# Designing a minibinder against a Pseudomonas DUF4440 protein

A strand tyrosine, surrounded by side chains from the binder, was the most distinctive residue of this site on a DUF4440 domain-containing protein from Pseudomonas. All structures and binding effects were computed, and none was measured.

Target sequence: MNQAADTALFTLAQALEEKRLSLMIDANIDGFEQLLSSDVVYVHSSGYADDKASYLKKFRDGVFVYHGAEQHLEKVSALGDDAFMATGSISIDATIGGVLRHLQALLLVVWRKESGTWRLLGHQTTSLPQG

Starting 85-residue binder: SEREELREKLKEYATDPFIKFLEDQLEDDKKRGSDPDYIRKLELLIEALKKMKEEGEEGAEEYLDYYEDLSEVFQYVLENALNAV

This is the structural model for those sequences.
């Protein structure tokens, strides 16, 4: 009962996050746009945040280019019937503003079901110590 | 020297993607009301990078007089602002 629901939610969270990262790495901007809530707040470890339009612009302009990612989700918590929060860690290889970066962070994401479709609503990372 | 190190950094980073990245950050800083001194230094860095890109070392030379401010904001950007995870 609760265990089966927890497993199903964890599996859903993994699938949604794998899709998000795949779209970012493939630079599939149209697919990524459809995955983002119009209300999304995308907070980076830098302390800067993007909304939907500004984040998509950085992909279109080649300011954000992601090459690969390894993410491990550790906990997924239901927020009622139509949302969840997931936490874990991520390592990313990216070129940001033309500069190659190898980034490691703790991650928290919030997903919300909007008119039958799961969309990313919130994202925040905190940098892990290097070395 | 400190001026020579700054000149080489300006040459290395005077690229369209880096300048666009900083311009986006500046717009966000202005909207959220970040520290005016930081905003001034970031504006100066963007100006120096644009001059280096458009006019080379000759165009950027006058900005080397602002070594302390430019080195400070440059170091912050390279160490922190590029953490777009």
């Amino acid at each position: 009962m609760n265990q089966a629901a927890d497993t199903a939610l964890f599996t859903l969270a993994q699938a949604l996050e794998e899709k998000r990262l795949s779209l970012m790495i493939d630079a599939n901007i149209d697919g990524f746009e459809q995955l983002l809530s119009s209300d999304v707040v995308y907070v980076h470890s830098s302390g800067y945040a993007d909304d939907k339009a500004s984040y998509l612009k950085k992909f279109r302009d080649g300011v954000f280019v992601y090459h690969g990612a390894e993410q491990h989700l550790e906990k997924v918590s239901a927020l009622g019937d139509d949302a969840f929060m997931a936490t874990g860690s991520i390592s990313i290889d990216a070129t940001i503003g033309g500069v190659l970066r190898h980034l490691q962070a703790l991650l928290l994401v919030v997903w919300r079901k909007e008119s039958g479709t799961w969309r990313l609503l919130g994202h925040q990372t905190t940098s892990l110590p290097q070395g | 020297s400190e001026r020579e190190e700054l000149r080489e950094k300006l040459k290395e980073y005077a690229t369209d993607p880096f300048i666009k990245f900083l311009e986006d950050q500046l717009e966000d800083d202005k909207k959220r009301g970040s520290d005016p001194d930081y905003i001034r230094k970031l504006e100066l860095l963007i100006e120096a990078l644009k001059k280096m890109k458009e006019e080379g070392e000759e165009g950027a030379e006058e900005y080397l007089d602002y070594y302390e401010d430019l080195s400070e904001v440059f170091q912050y950007v390279l160490e922190n602002a590029l953490n777009a995870v």

The binder's second helix lay against the target's Tyr48 and its Ile96–Val99 stretch, while its C-terminal tail reached toward His44 and Thr125. Below, spelled-out residues belong to the binder and three-letter names to the target. Each trial was compared with the parent sequence, the best design up to that point.

## The Gly97 loop and the start of the tail

The first trial changed threonine 15 to histidine and phenylalanine 18 to serine. The threonine had grazed Gly97, while the phenylalanine lay against Gly97 and Val99. The predicted change in binding was a large decrease. Histidine reached Gly98 and serine hydrogen-bonded to the Gly97 backbone, but neither apparently compensated for the lost nonpolar cover on Val99.

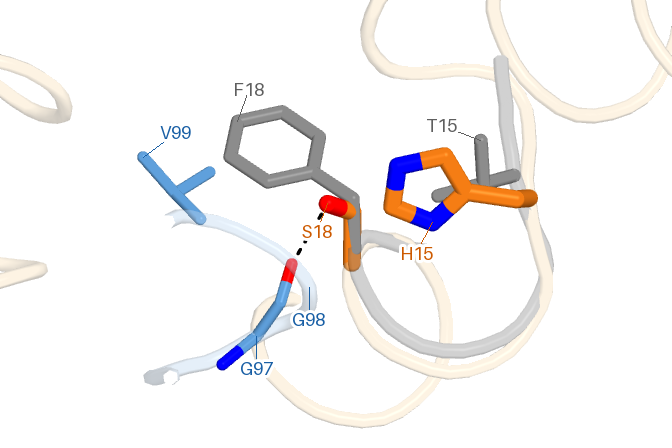
Threonine 15 to histidine and phenylalanine 18 to serine near Gly97, Gly98 and Val99, with old side chains gray, new ones orange and target residues blue. The close-ups each come from a single predicted structure, whose polar contacts are dashed; only those that persist from model to model count as bonds in the text.

Next came alanine 81 to serine, at a position lightly touching Ser46 and Tyr48. Against the parent sequence, this variant won on predicted affinity and was carried forward. Serine made the same faint contacts, so they did not explain the gain.

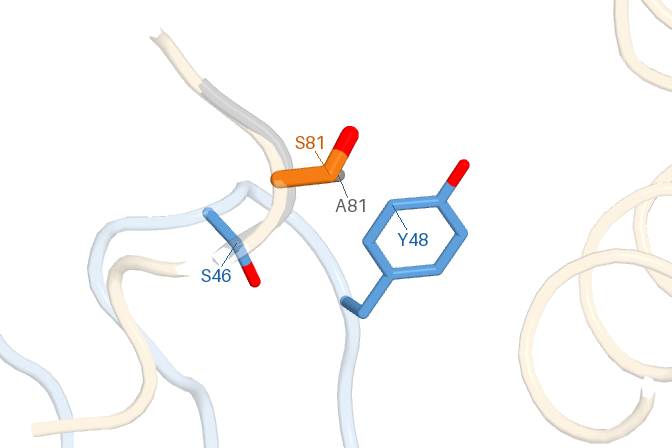
Alanine 81 to serine beside Ser46 and Tyr48.

Phenylalanine 18 to tyrosine, at the Gly97–Val99 contact, was paired with serine 81 to phenylalanine, near Ser46 and Tyr48. Modelled binding went down sharply. Tyrosine kept the old contacts and the new phenylalanine met Tyr48, but the binder's backbone lost hydrogen bonds to Arg101 and His44. Bulk at 81 may have displaced the tail.

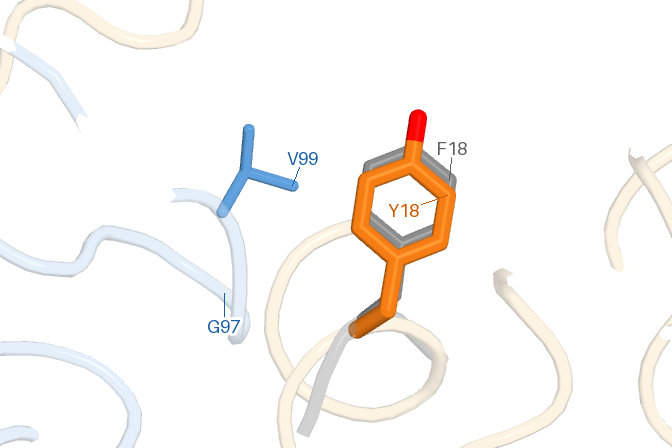
Phenylalanine 18 to tyrosine beside Gly97 and Val99.

Lysine 20 to glutamate came with leucine 82 to isoleucine. The lysine had rested on Asp61, the leucine on Ile96, Val99 and Arg101. The bottom line was much poorer predicted binding. Glutamate took over aspartate 24's salt bridge with Lys57 but sat near the like-charged Asp61. Isoleucine kept its neighbors, although its branching may have disturbed the tail, which lost a backbone bond to Ser45.

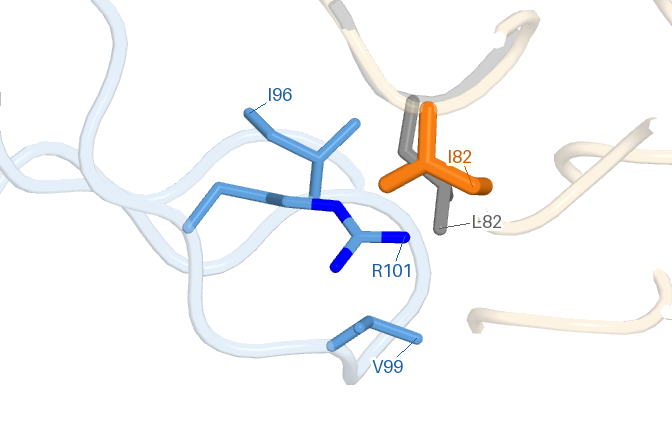
Leucine 82 to isoleucine among Ile96, Val99 and Arg101.

## Around Ser45 and Ser46

Serine 81 to proline, at the light Ser46 and Tyr48 contact, was combined with asparagine 83 to aspartate. The asparagine's backbone had paired with Ser45 and Ser46. With these replacements, the target was expected to be held far more weakly. Aspartate bonded to Ser46 and touched Phe64, but the backbone pairing vanished. Proline's rigidity or the new charge could have reshaped the tail.

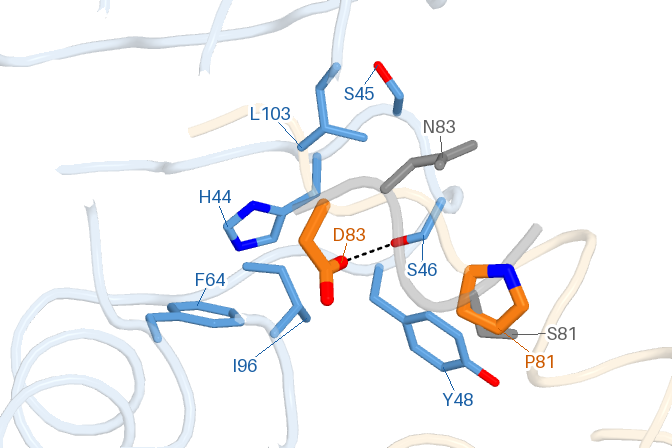
Serine 81 to proline and asparagine 83 to aspartate near Ser45, Ser46, Tyr48 and Phe64.

Another trial changed phenylalanine 18 to asparagine and serine 81 to isoleucine, altering the contacts with Gly97 and Val99 and with Ser46 and Tyr48, respectively. Computed affinity declined steeply. The complex could not be modelled reliably, so no contacts could be blamed.

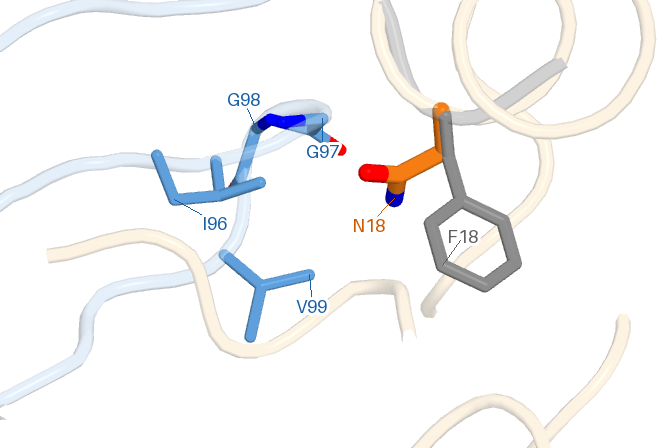
Phenylalanine 18 to asparagine near Gly97 and Val99, with the variant laid onto the earlier design's pose.

## Both sides of Ile96

Phenylalanine 21 to tryptophan accompanied alanine 84 to glutamine. The phenylalanine had covered Val63, Ile96 and Gly97, while the alanine nestled among His44, Phe64 and Ile96, its backbone bonded to Tyr66. The prediction was a large decrease in binding. Tryptophan lost Ile96, and glutamine added a bond to Ser46. Either larger side chain may have fitted poorly.

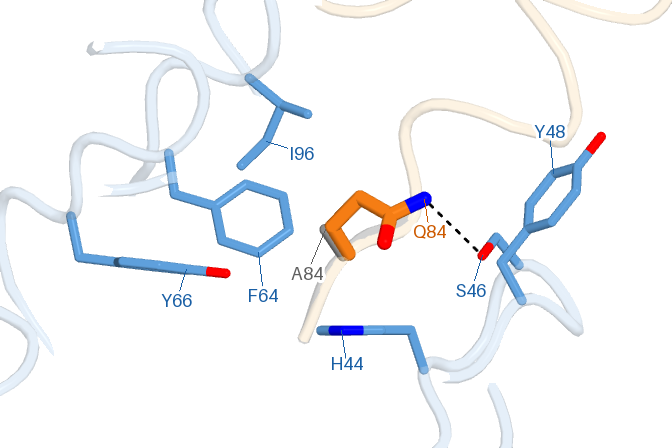
Alanine 84 to glutamine among His44, Ser46, Phe64, Tyr66 and Ile96.

Aspartate 24 to asparagine and asparagine 83 to serine followed. The aspartate had formed a salt bridge with Lys57 and touched Lys58, and the asparagine had paired with Ser45 and Ser46. This variant lost to the parent sequence on predicted affinity. Serine preserved the pairing, but the salt bridge disappeared, as did a tail bond to His44. Removing an acid beside two lysines plausibly contributed.

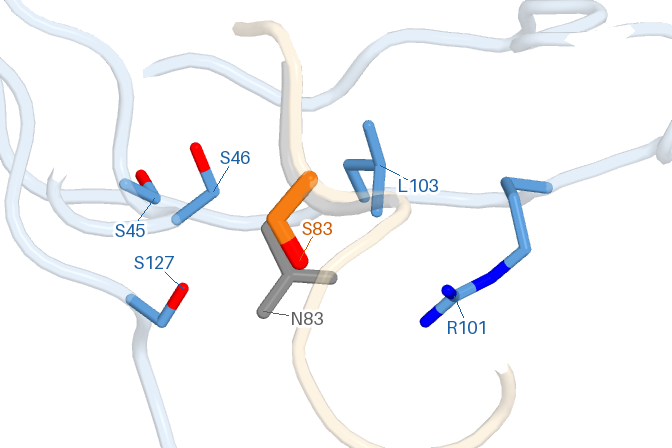
Asparagine 83 to serine beside Ser45 and Ser46.

Phenylalanine 21 to valine, on the Val63–Ile96 patch, was tried with arginine 32 to methionine. The arginine had leaned on Tyr48 and hydrogen-bonded to the Gly47 backbone. Modelled binding went far down. Valine hardly reached the patch, methionine made no lasting contact, and aspartate 29 lost its bond to Tyr48. The helix seemed to have loosened in two places.

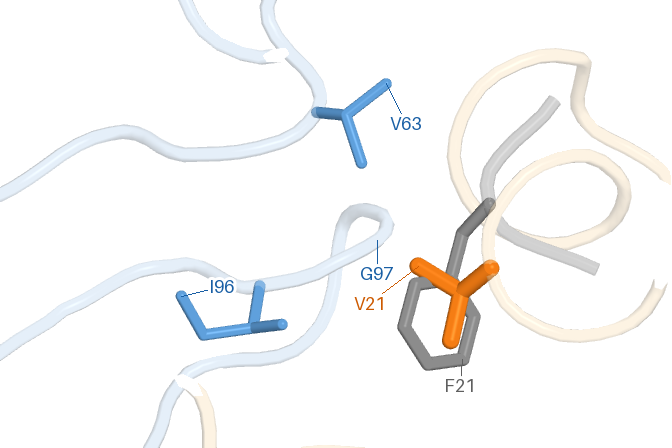
Phenylalanine 21 to valine opposite Val63, Ile96 and Gly97.

## The tail and its surroundings

Aspartate 29 to glutamate was paired with alanine 84 to glycine. The aspartate had both touched and hydrogen-bonded to Tyr48, and the alanine had sat among His44, Phe64 and Ile96. The upshot was poorer predicted binding. Glutamate kept only the hydrogen bond, while glycine merely brushed its surroundings and lost the Tyr66 bond. The missing methyl probably left a gap and a floppier tail.

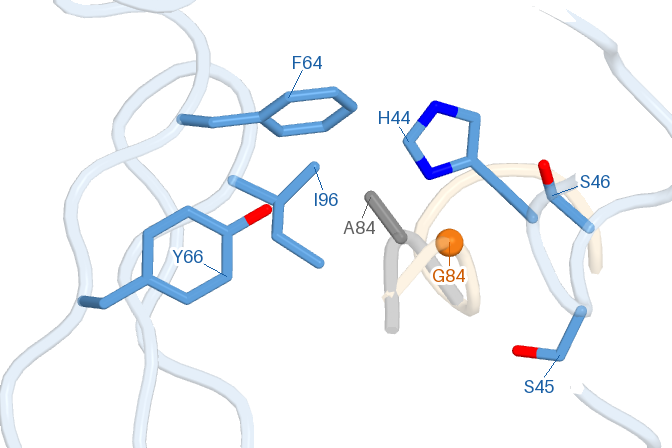
Alanine 84 to glycine among His44, Phe64, Tyr66 and Ile96.

Alanine 84 to lysine, in that same pocket, came with valine 85 to alanine. The valine had contacted Ile92, Leu103 and Thr125. The target was predicted to be held more weakly. Lysine added a bond to Ser46, but the terminal alanine no longer reached Ile92 or Leu103, suggesting an underfilled hydrophobic pocket.

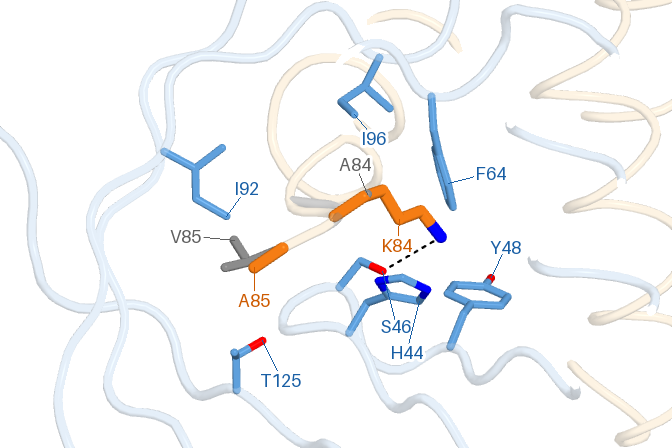
Alanine 84 to lysine and valine 85 to alanine near His44, Ser46, Ile92 and Thr125.

Asparagine 80 to isoleucine altered a residue that only skimmed Ser46. Computed affinity held about steady, and the parent sequence stayed. Isoleucine was equally peripheral, which probably explained the tolerance.

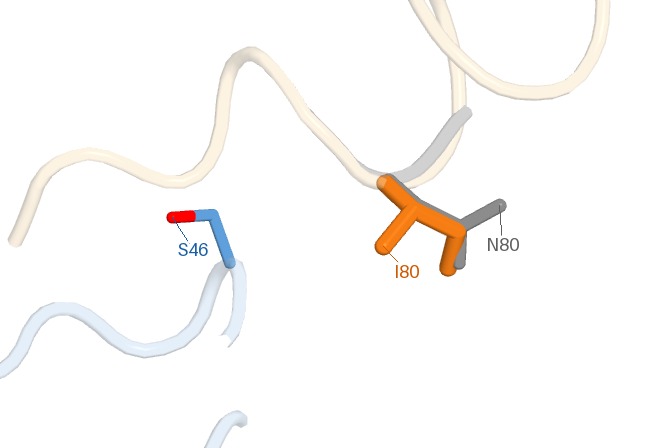
Asparagine 80 to isoleucine near Ser46.

Phenylalanine 18 to alanine, against Gly97 and Val99, was combined with asparagine 80 to glutamine, near Ser46. The predicted effect on binding was a large decrease. Alanine kept only the backbone bond to Gly97, and glutamine stayed peripheral. Since position 80 had tolerated isoleucine, the missing ring was the likelier cause.

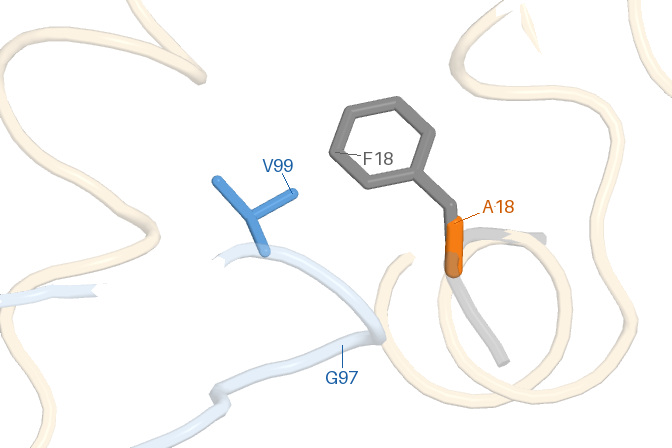
Phenylalanine 18 to alanine beside Gly97 and Val99.

## The second helix and the tail together

Lysine 20 to leucine, against Asp61, was joined by asparagine 83 to glutamine, against Ser45 and Ser46. The pair beat the parent sequence on predicted affinity, and both were carried forward. Each kept its position's contacts, while valine 85 traded Ile92 for Ile90 and moved a backbone bond from His44 to Tyr42. The tail may have seated better, but neither replacement could be credited alone.

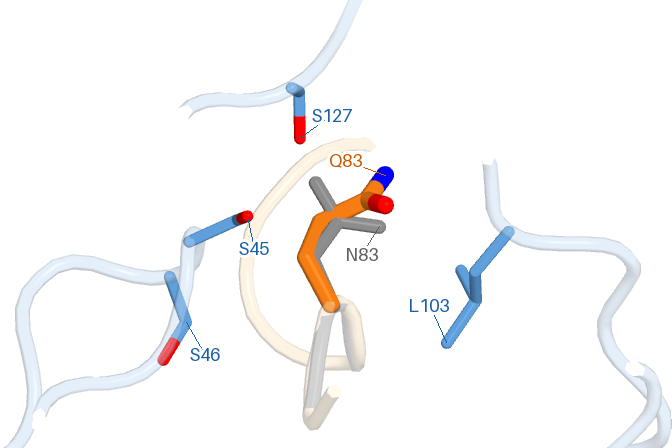
Asparagine 83 to glutamine near Ser45, Ser46, Leu103 and Ser127.

Phenylalanine 21 to methionine came with aspartate 28 to glutamine. The former had covered Val63, Ile96 and Gly97, and the latter had touched Tyr48. Modelled binding went up, and both joined the parent sequence. Methionine retained the whole patch, unlike tryptophan or valine, perhaps because it combines reach with flexibility. Glutamine kept Tyr48 and added a hydrogen bond to the Ala49 backbone, while aspartate 24 switched its salt bridge to Lys58, near Asp50. Either replacement could have driven the gain.

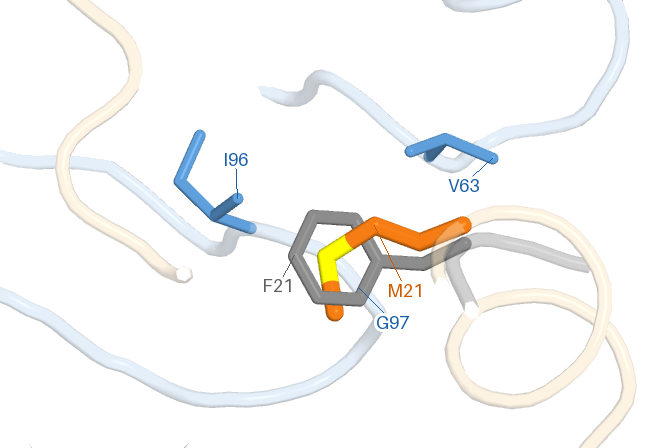
Phenylalanine 21 to methionine against Val63, Ile96 and Gly97.

Leucine 82 to valine, against Ile96, Val99 and Arg101, was paired with alanine 84 to aspartate, among His44, Phe64 and Ile96. The result was poorer computed binding. Valine kept its contacts, whereas aspartate bonded to Ser46 but lost Ile96 and the Tyr66 bond. A charge probably suited this largely nonpolar pocket badly.

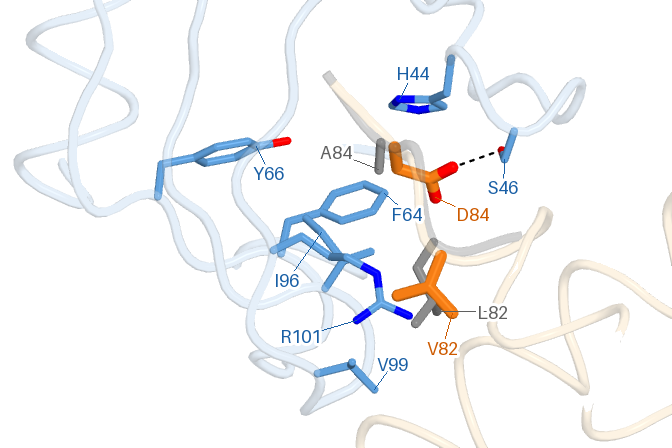
Leucine 82 to valine and alanine 84 to aspartate near His44, Phe64, Ile96, Val99 and Arg101.

## Tyr48 and the terminal pocket

Tyrosine 38 to phenylalanine changed a residue that had initially hydrogen-bonded to Tyr48 but now only grazed it. The target was expected to be held about equally tightly, and the replacement was not kept. Phenylalanine made the same light contact, so the hydroxyl seemed dispensable.

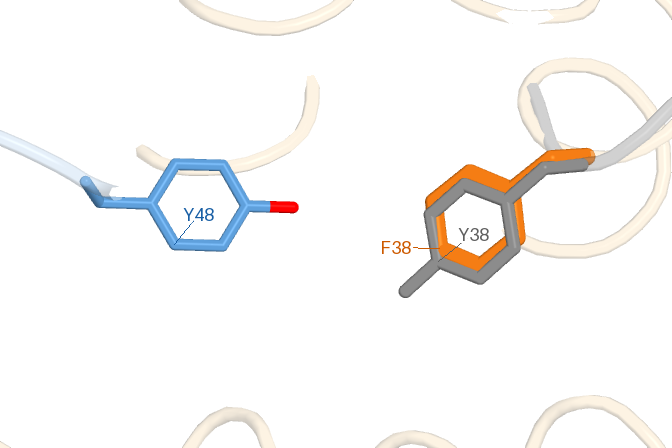
Tyrosine 38 to phenylalanine near Tyr48.

Valine 85 to isoleucine enlarged the residue lying against Ile90, Ile92, Leu103 and Thr125. Predicted affinity was essentially unchanged, and valine stayed. Isoleucine kept those neighbors and added a backbone bond to His44, while glutamine 83 loosened against Ser46. The pocket apparently accepted either side chain.

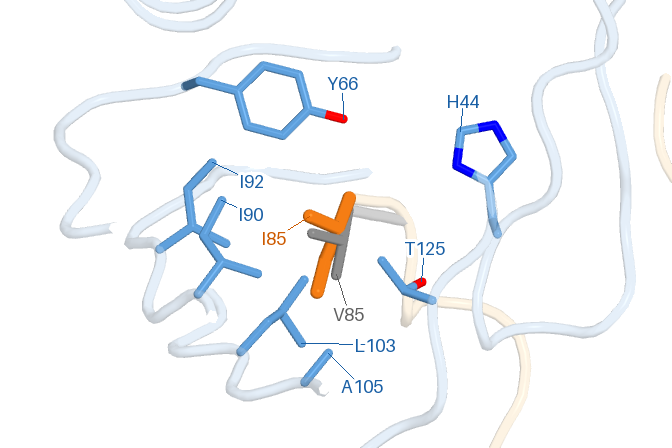
Valine 85 to isoleucine among His44, Ile90, Ile92, Leu103 and Thr125.

## What the target wants

The best design carried leucine 20, methionine 21, glutamine 28, serine 81 and glutamine 83. It was predicted to bind far better than the start, with a confidently modelled interface.

Final sequence: SEREELREKLKEYATDPFILMLEDQLEQDKKRGSDPDYIRKLELLIEALKKMKEEGEEGAEEYLDYYEDLSEVFQYVLENSLQAV

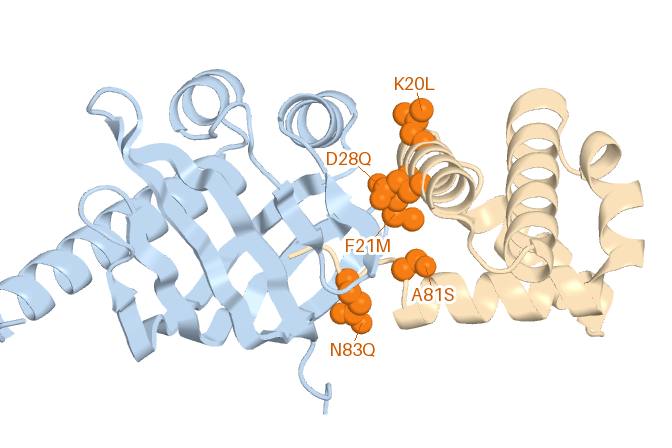
The final complex, with the target pale blue, the binder pale orange and changed side chains as orange spheres.

On the second helix, the predictions favored phenylalanine 18 over Gly97 and Val99, a flexible hydrophobe at 21 reaching Val63 and Ile96, and leucine at 20. They also favored an acid at 24 near the target's lysines, with glutamine 28, aspartate 29 and arginine 32 around Tyr48.

In the tail, they favored serine 81, leucine 82, a neutral amide at 83 with its backbone paired to Ser45 and Ser46, alanine 84, and valine or isoleucine at 85. Positions 38 and 80 tolerated the single replacements tried.

Most evidence came from paired replacements, so individual blame remained uncertain. With that caveat, the predictions argued against replacing phenylalanine 18 or alanine 84, putting an acid at 20 or 83, placing bulk or proline at 81, using tryptophan or valine at 21, and shrinking 85.